The starting design was a minibinder of 88 residues, posed against the D,D-heptose 1,7-bisphosphate phosphatase from Bacteroidales, possibly one domain of a longer protein. It had an acidic N-terminal stretch, an arginine-rich segment and two longer helices, helix 2 and helix 3, that supplied most of the interface.

Target sequence: MDKLNLDKYKYLFLDRDGVINVERPNDYVKNISEFVFIDKTLQAIKMLSSRFERIFIVTNQRGVARGKMSISDLEEVHSYMLSQIEASDGHIDRLYYCTDLTSDSINRKPNVGMAFKALADFPEIEFEKSIMVGNSMSDIEFGNKLGMYTILVGDKYPEGHKIYKNINAHYKNLYKFADSLLKIF

Starting design: DDDDDDDDDDDDDDALRRRRRRRRRRASGGGGESSAERNLRLLKEYFDEVQDQHDAAAASGDADNAEQIEELSEMLPMMRRLIVKMQQ

Folding the sequences together gives this model.
């Protein structure tokens, strides 16, 4: 059988930009009006919530350090996002974000500080039974450093880019990943 | 202008090369190690790296490192407490 056996994976780590919400080219999501769920993402998170024991969001948000928005602005965006997820019967166990001013913060992906914050909050996490879903190299490196199964979503990188040799799977979007789990057979 | 709003993007080429090398080194992580033992090992390795970064930044005397030193000084105690907890 050529299909990947993903039934052993219990924990899900999601990037936000380009995975949950539409990315803003050369800009940040700075308020609720700029936050747009990627198509069928609320449905996808509902589906994933019934499959995974824990779901986390890990997101780099340097827009705060760049002065593009306040921490209060970011938290309003996150409160809105989480409320919409809950209203659609999805669930996120914890959201971790990095707003550090330094370009190499230990909490900024691909550094793994946010994963260890999650482990401190949820000691049952097994990184080798975790999936990281992201749309950029920093997400893939974050997952690979911890031995996670890494999933790239979207079409940000052209064909032939080296990222495709460093991931375990590639889907058009989060919904396509979630849908694939329902059709294991 | 230094308005850098795509921090996660085109810096990734160096990260890609690092990721390949790390995957080769990690491929030997076969049997015997429990998930808890593996988590503790990874955490200790990361703690050592963070401690080294903190000590190097503090020893440099460079005022530009003040924010880095503050961040590392907050994270190191959390990681240390987690290590102690996991060893019990």
């Amino acid at each position: 059988m050529d299909k990947l056996n993903l039934d052993k994976y219990k924990y899900l780590f999601l990037d936000r930009d380009g995975v949950i919400n539409v990315e803003r080219p050369n800009d940040y999501v700075k308020n609720i009006s700029e936050f747009v769920f990627i198509d069928k993402t609320l449905q996808a998170i509902k589906m994933l919530s019934s499959r995974f024991e824990r779901i986390f969001i890990v997101t780099n948000q340097r827009g705060v350090a760049r002065g593009k928005m306040s921490i209060s602005d970011l938290e309003e965006v996150h409160s809105y996002m989480l409320s919409q997820i809950e209203a659609s019967d999805g669930h996120i166990d914890r959201l971790y974000y990095c707003t550090d001013l330094t370009s190499d913060s230990i909490n900024r992906k691909p550094n793994v500080g946010m994963a260890f914050k999650a482990l401190a909050d949820f000691p049952e996490i097994e990184f080798e039974k975790s999936i990281m879903v992201g749309n950029s190299m920093s997400d893939i490196e974050f997952g690979n450093k911890l031995g996670m199964y890494t999933i790239l979503v979207g079409d940000k990188y052209p064909e032939g880019h080296k990222i495709y040799k460093n991931i375990n799977a590639h889907y058009k979007n989060l919904y396509k990943f979630a849908d694939s789990l329902l059709k294991i057979f | 202008d230094d308005d850098d709003d795509d921090d996660d993007d085109d810096d990734d080429d160096d990260a890609l090369r690092r990721r390949r090398r790390r995957r080769r080194r990690r491929a030997s992580g076969g049997g015997g190690e429990s998930s808890a033992e593996r988590n503790l090992r990874l955490l200790k390795e990361y703690f050592d790296e963070v401690q080294d970064q903190h000590d190097a930044a503090a020893a440099s005397g460079d005022a530009d490192n003040a924010e880095q030193i503050e961040e590392l000084s907050e994270m190191l105690p959390m990681m240390r407490r987690l290590i102690v907890k996991m060893q019990q």

These binding effects were calculated by computer, as were the structures; nothing here was tested in the laboratory.

In the starting pose, the two helices lay against a largely nonpolar patch of the target, made up of V112, G113, F116, L119, A120 and the loop residue I106. From binder helix 2, L43 packed against target F116, L42 against L146 and V50 against I106, while Y46 rested on V112, G113 and F116 and hydrogen-bonded to the backbone of I106 and V112. From binder helix 3, L72 and M75 packed on I106, M78 on K117, L82 on L119 and A120, and M86 on L119. Polar contacts framed this patch: binder S35 and R38 met target E126 and E128, N39 bonded to the backbone of I125, and E71 bonded to S105 and N107. In the acidic stretch, D4 and D8 formed salt bridges with target R66 and R108.

Mutant 1: L72H

The change L72H, on binder helix 3, scored above the best design so far, which at this point was the starting design, and was carried forward. L72 had packed on target I106, and H72 did the same. The pose shifted, and binder Y46 lost its hydrogen bond to the backbone of V112. Histidine is more polar than leucine but has a flat aromatic ring, which may be why the packing survived. The contacts do not explain why the score rose.

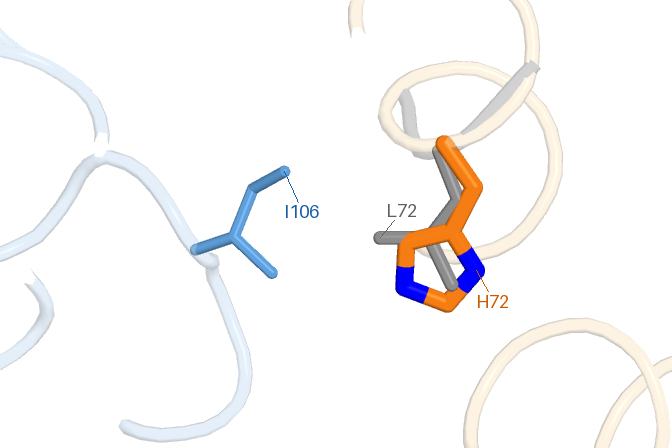
Close-up of L72H beside target I106, with the old side chain in gray, the new one in orange and the target residue in blue. Each close-up shows one of several predicted models, with close polar atoms joined by dashes; some don't hold up in repeat predictions, and the text doesn't count them.

Mutant 2: L42A/Y46W

The helix 2 changes L42A and Y46W, made together, scored far below the best design so far and were dropped. L42 had packed on target L146; A42 lost that contact and only grazed F116. Y46 had bonded to the backbone of I106 and packed on V112 and F116, whereas W46 gave up the bond and packed on I106, N111, V112 and F116. Binder S35 also lost its bond to E128, and R38 its bond to the backbone of L146. Alanine is probably too small to fill leucine's place, but the pair does not show how much of the loss belonged to each change.

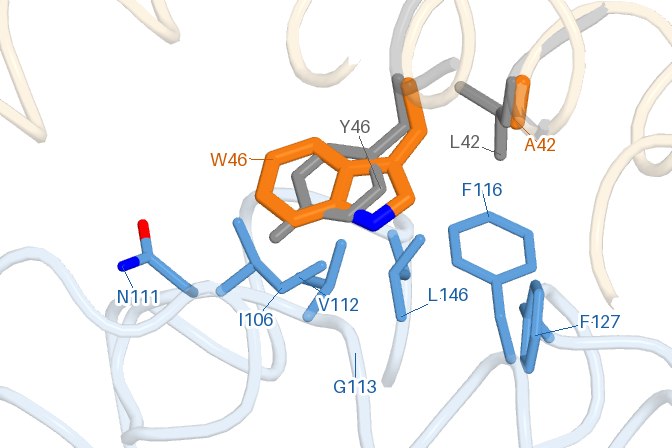
Close-up of L42A and Y46W with target I106, N111, V112, G113, F116, F127 and L146.

Mutant 3: D11Y

With D11Y, in the N-terminal stretch, the design scored level with the best design so far, which was kept. D11 had made no lasting contact with the target, while Y11 packed on target M137 and K162. Tyrosine is larger than aspartate and aromatic, which probably allowed the new packing, but it brought no predicted gain.

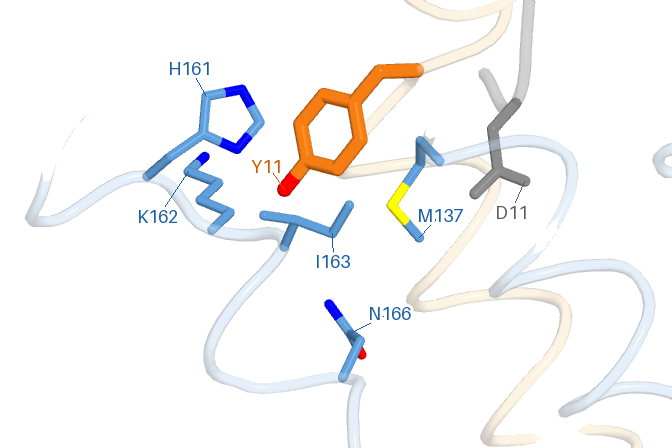
Close-up of D11Y with target M137, H161, K162, I163 and N166, the old binder laid onto the new pose.

Mutant 4: D11Y/L82I

D11Y joined by L82I, on helix 3, scored far below the best design so far, so neither was kept. Y11 packed on target M137 and K162 as before. L82 had packed on L119 and A120, but I82 kept only A120, and the nearby binder residue M86 lost its own contact with L119. Binder E67 also came close to the like-charged D100. Because D11Y alone had been neutral on this same background, the loss most likely came from L82I. Isoleucine matches leucine in size and polarity but not in shape, which may have been enough to disturb the packing on L119.

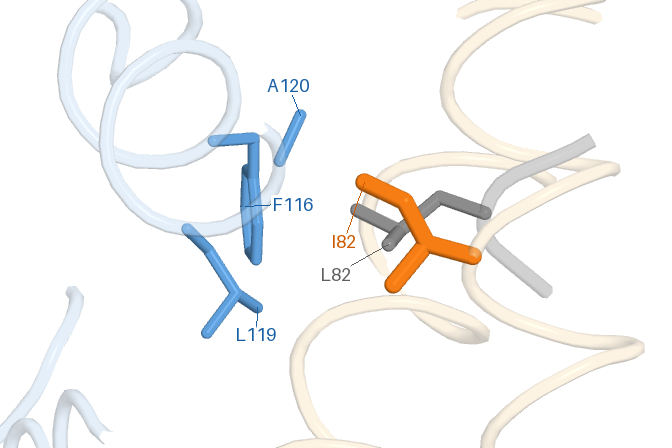
Close-up of L82I with target F116, L119 and A120.

Mutant 5: A15Q/Y46F

The changes A15Q, in a loop, and Y46F, on helix 2, together scored above the best design so far and were both carried forward. Position 15 made no lasting contact with the target before or after. At position 46 the tyrosine's hydrogen bond to the backbone of I106 disappeared, while F46 packed on I106, V112, G113 and F116, a wider set than Y46 had covered. Phenylalanine lacks the polar hydroxyl, which may suit such nonpolar surroundings. The contacts point to Y46F, but neither change was tested alone, so A15Q cannot be ruled out as a contributor.

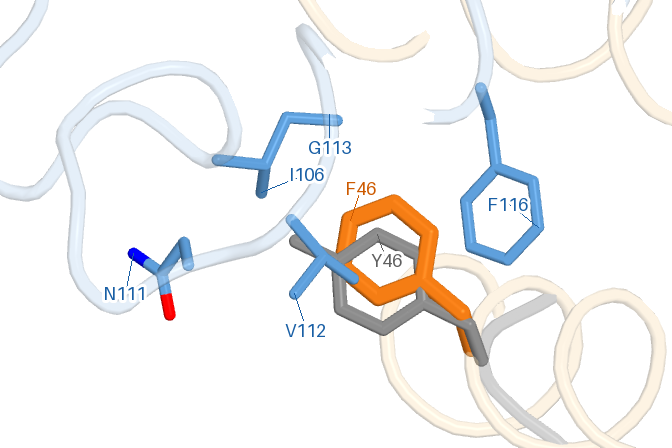
Close-up of Y46F with target I106, N111, V112, G113 and F116.

Mutant 6: F46W/A57H

F46W and A57H, both on helix 2, scored far below the best design so far, which stayed in place. W46 packed on the same target residues as F46 had: I106, V112, G113 and F116. Position 57 made no lasting contact either way. The differences lay elsewhere: binder M75 lost G113, and M78 lost both K117 and A120, while R38 gained a salt bridge with E128 and Q68 gained packing on D104. Tryptophan's larger side chain may have disturbed the packing around it, though A57H could have shared in the loss.

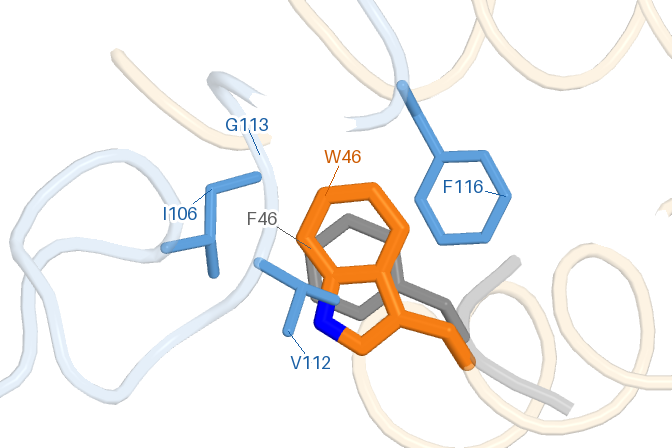
Close-up of F46W with target I106, V112, G113 and F116.

Mutant 7: F46W

Made alone, F46W scored below the best design so far and was not kept. W46 still packed on target I106, V112 and F116 but no longer on G113. Binder R38 formed a salt bridge with E128 and D13 packed on K162, while E71 came near the like-charged D100. This mutant isolated the tryptophan, and its extra bulk is a plausible reason for the drop. The loss was smaller than when A57H was also present, so the histidine may have added to it there.

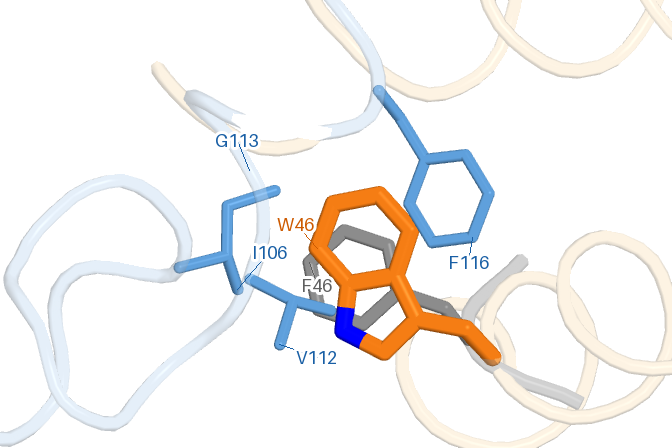
Close-up of F46W, made alone, with target I106, V112, G113 and F116.

Mutant 8: L42A/L82I

L42A on helix 2 and L82I on helix 3 together scored far below the best design so far, which was retained. L42 had packed on target L146, and A42 only brushed F116 and L146. I82, by contrast, kept the contacts of L82 with L119 and A120. Around them, binder R38 exchanged its bond to the backbone of L146 for a salt bridge with E128, and N39 lost its packing on L119. The missing bulk of A42 is a likely reason, but the pair leaves the share of each change open.

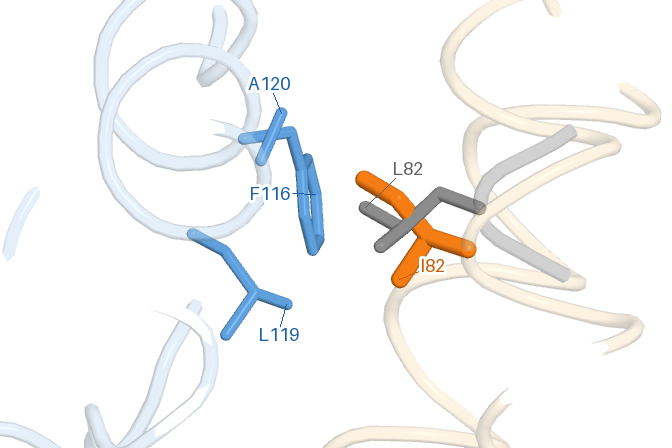
Close-up of L82I with target F116, L119 and A120.

Mutant 9: D14R/F46W

The pairing of D14R, in a loop, with F46W scored below the best design so far and was set aside. Position 14 had no lasting target contact as aspartate and gained none as arginine, despite the reversal of charge. W46 packed on the same four target residues as F46, while binder M78 lost A120. The outcome resembled that of F46W alone, so the tryptophan probably accounted for it.

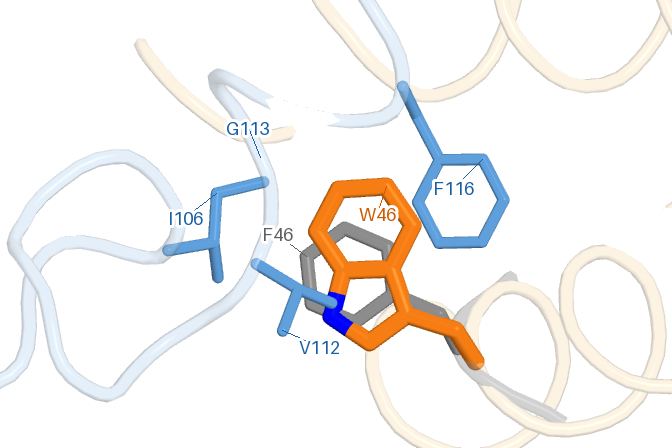
Close-up of F46W, made with D14R, with target I106, V112, G113 and F116.

Mutant 10: D11Y/F46W

D11Y and F46W together scored below the best design so far, and neither was carried forward. Y11 packed on target M137 and E141 and hydrogen-bonded to N166, where D11 had made no lasting contact. W46 packed on I106, N111, V112 and F116, giving up G113, and binder M78 lost K117 and A120. The new contacts of Y11 apparently did not offset the cost that tryptophan had shown by itself.

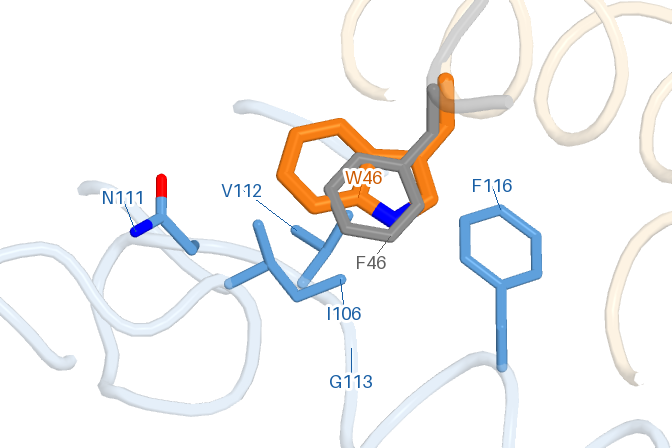
Close-up of F46W, made with D11Y, with target I106, N111, V112, G113 and F116.

Mutant 11: R20N/R25T

With two loop arginines replaced, R20N and R25T, the design scored about level with the best design so far, which was kept. R20 had sat near the like-charged target K145, and N20 removed that repulsion without making a lasting contact of its own. Position 25 had none before or after. The repulsion was probably weak, since relieving it brought no visible gain.

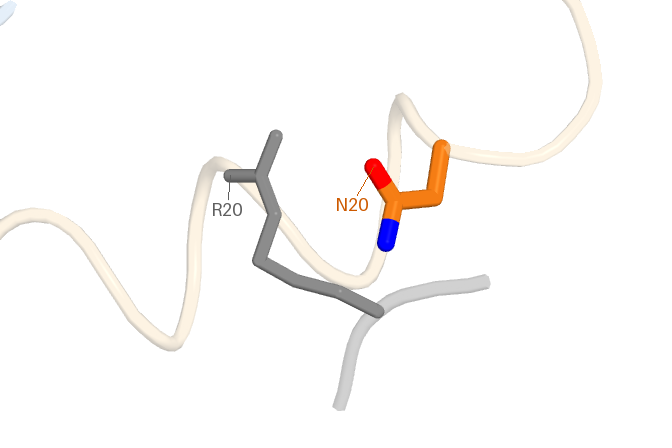
Close-up of R20N, the old binder laid onto the new pose, with no target residue near enough to be drawn.

Mutant 12: Q68L

Q68L, on helix 3, left the score about where it was, and the best design so far was unchanged. Q68 had packed on target T102, while L68 packed on D104 instead. Binder E71 moved close to the like-charged D100, and M78 lost A120. Leucine is nonpolar and D104 is charged, which may be why the new contact did not help.

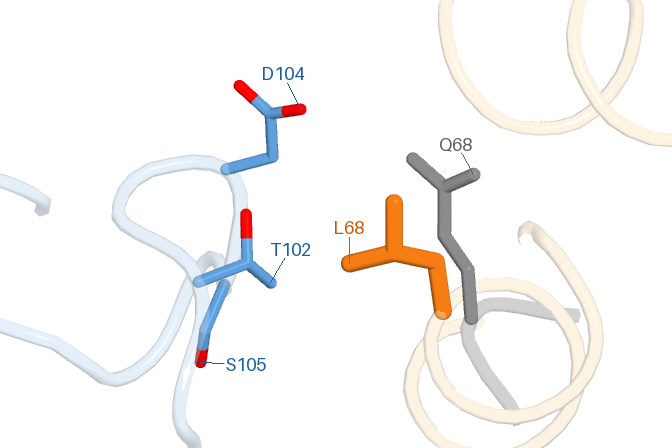
Close-up of Q68L with target T102, D104 and S105.

Mutant 13: L16G/E67H

The changes L16G, in a loop, and E67H, on helix 3, together scored level with the best design so far and were not adopted. Neither L16 nor G16 had a lasting target contact. The backbone of E67 had hydrogen-bonded to T102, and that bond was absent with H67. Binder E71 gained a bond to the backbone of N107 but also came near D100. The lost bond seemed dispensable, although opposite effects of the two changes could have cancelled.

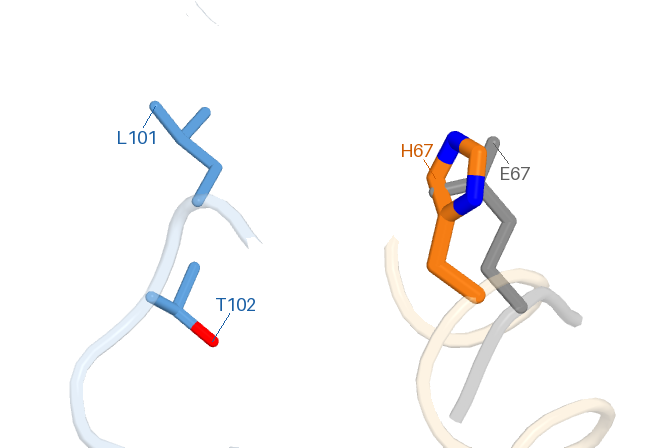
Close-up of E67H with target L101 and T102.

Mutant 14: D2E/M78Y

D2E, near the N-terminus, and M78Y, on helix 3, together scored far below the best design so far, which was kept. E2 kept the negative charge of D2 and only grazed target N26. Y78 packed on K117 and A120, just as M78 had. Binder E67 and E71 both moved close to the like-charged D100, but E71 had done so in neutral mutants too. M78Y is the more likely cause because it sat in the main interface, yet the contacts do not explain so large a drop.

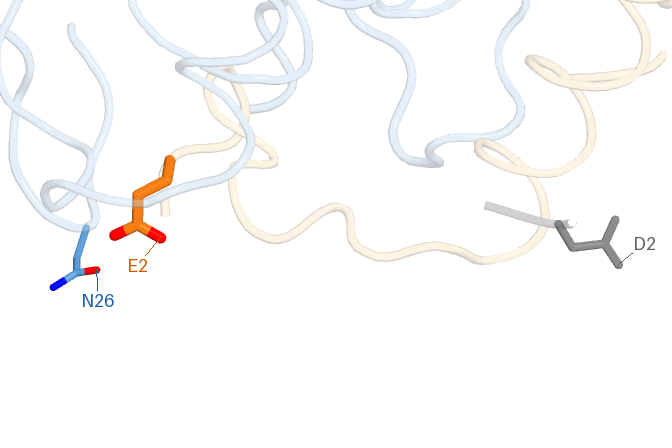
Close-up of D2E near target N26, the old binder laid onto the new pose.

Mutant 15: D9Q/D10S

In helix 1, D9Q and D10S removed two negative charges, and the design scored about the same as the best design so far, which remained. D9 had only grazed target M137 and Y157, and Q9 had no lasting contact. Position 10 had none throughout. Binder R38 gained a salt bridge with E128. With so little contact at stake, a neutral result was reasonable.

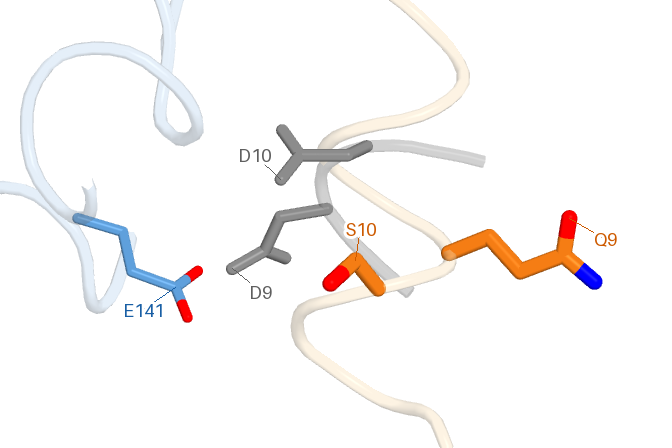
Close-up of D9Q and D10S near target E141, the old binder laid onto the new pose.

Mutant 16: R18E

R18E reversed a charge in the loop segment and scored level with the best design so far, which was not replaced. Neither R18 nor E18 made a lasting contact with the target. Elsewhere, binder R38 formed a salt bridge with E128 and E67 packed on T102. The charge at position 18 probably mattered little because it had no partner on the target.

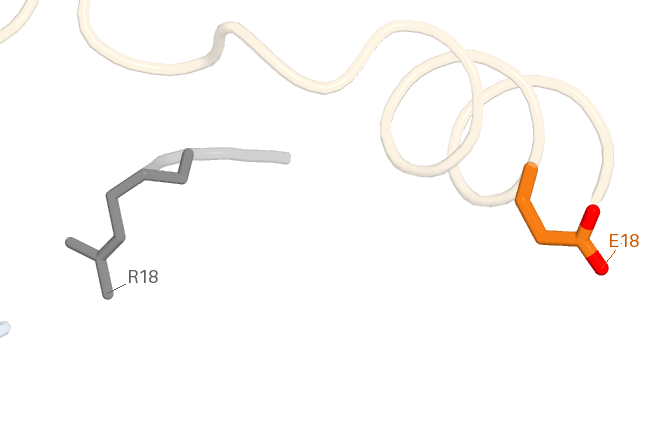
Close-up of R18E, the old binder laid onto the new pose, with no target residue near enough to be drawn.

The final design

The best design overall was the starting design with L72H, A15Q and Y46F. It scored far above the start, and its predicted interface was a confident one.

Final design: DDDDDDDDDDDDDDQLRRRRRRRRRRASGGGGESSAERNLRLLKEFFDEVQDQHDAAAASGDADNAEQIEEHSEMLPMMRRLIVKMQQ

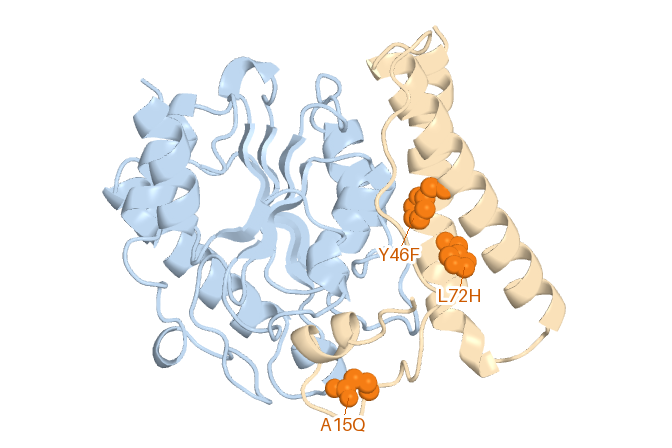
The whole final complex, with the target in pale blue, the binder in pale orange and the side chains that differ from the start as orange spheres.

What this target wants from a binder

The predictions favored a mostly nonpolar face built from two helices, laid over target I106, V112, G113, F116, L119 and A120. Position 46 was its best-tested part. Phenylalanine arrived there in an improved design, though alongside A15Q, and tryptophan scored lower in every mutant that carried it, including the one where it stood alone. An aromatic side chain of phenylalanine's size is therefore favored, and a larger one is best avoided.

Leucine was favored at position 82, on L119 and A120; isoleucine there accompanied large losses, one of them beside a change already shown to be neutral. Leucine was also favored at 42, facing L146, though alanine was only tried with a second change. Histidine was favored over leucine at 72, against I106, for reasons the contacts leave open. Methionine looked preferable to tyrosine at 78, with the doubt that D2E came along. L43, V50, M75 and M86 packed on the same patch but were never varied, so their importance is inferred from contacts alone.

Around the patch, polar side chains met polar partners: S35 with E126 and E128, N39 with the backbone of I125, and E71 with S105 and N107. These too went untested. A salt bridge between R38 and E128 appeared in both neutral and weaker mutants, so it was no sign of improvement by itself.

The N-terminal stretch and the arginine-rich segment tolerated most changes, and new contacts made there by Y11 brought no predicted gain. For this target, the predictions favor care with the size and shape of side chains in the central patch over adding contacts at the edges.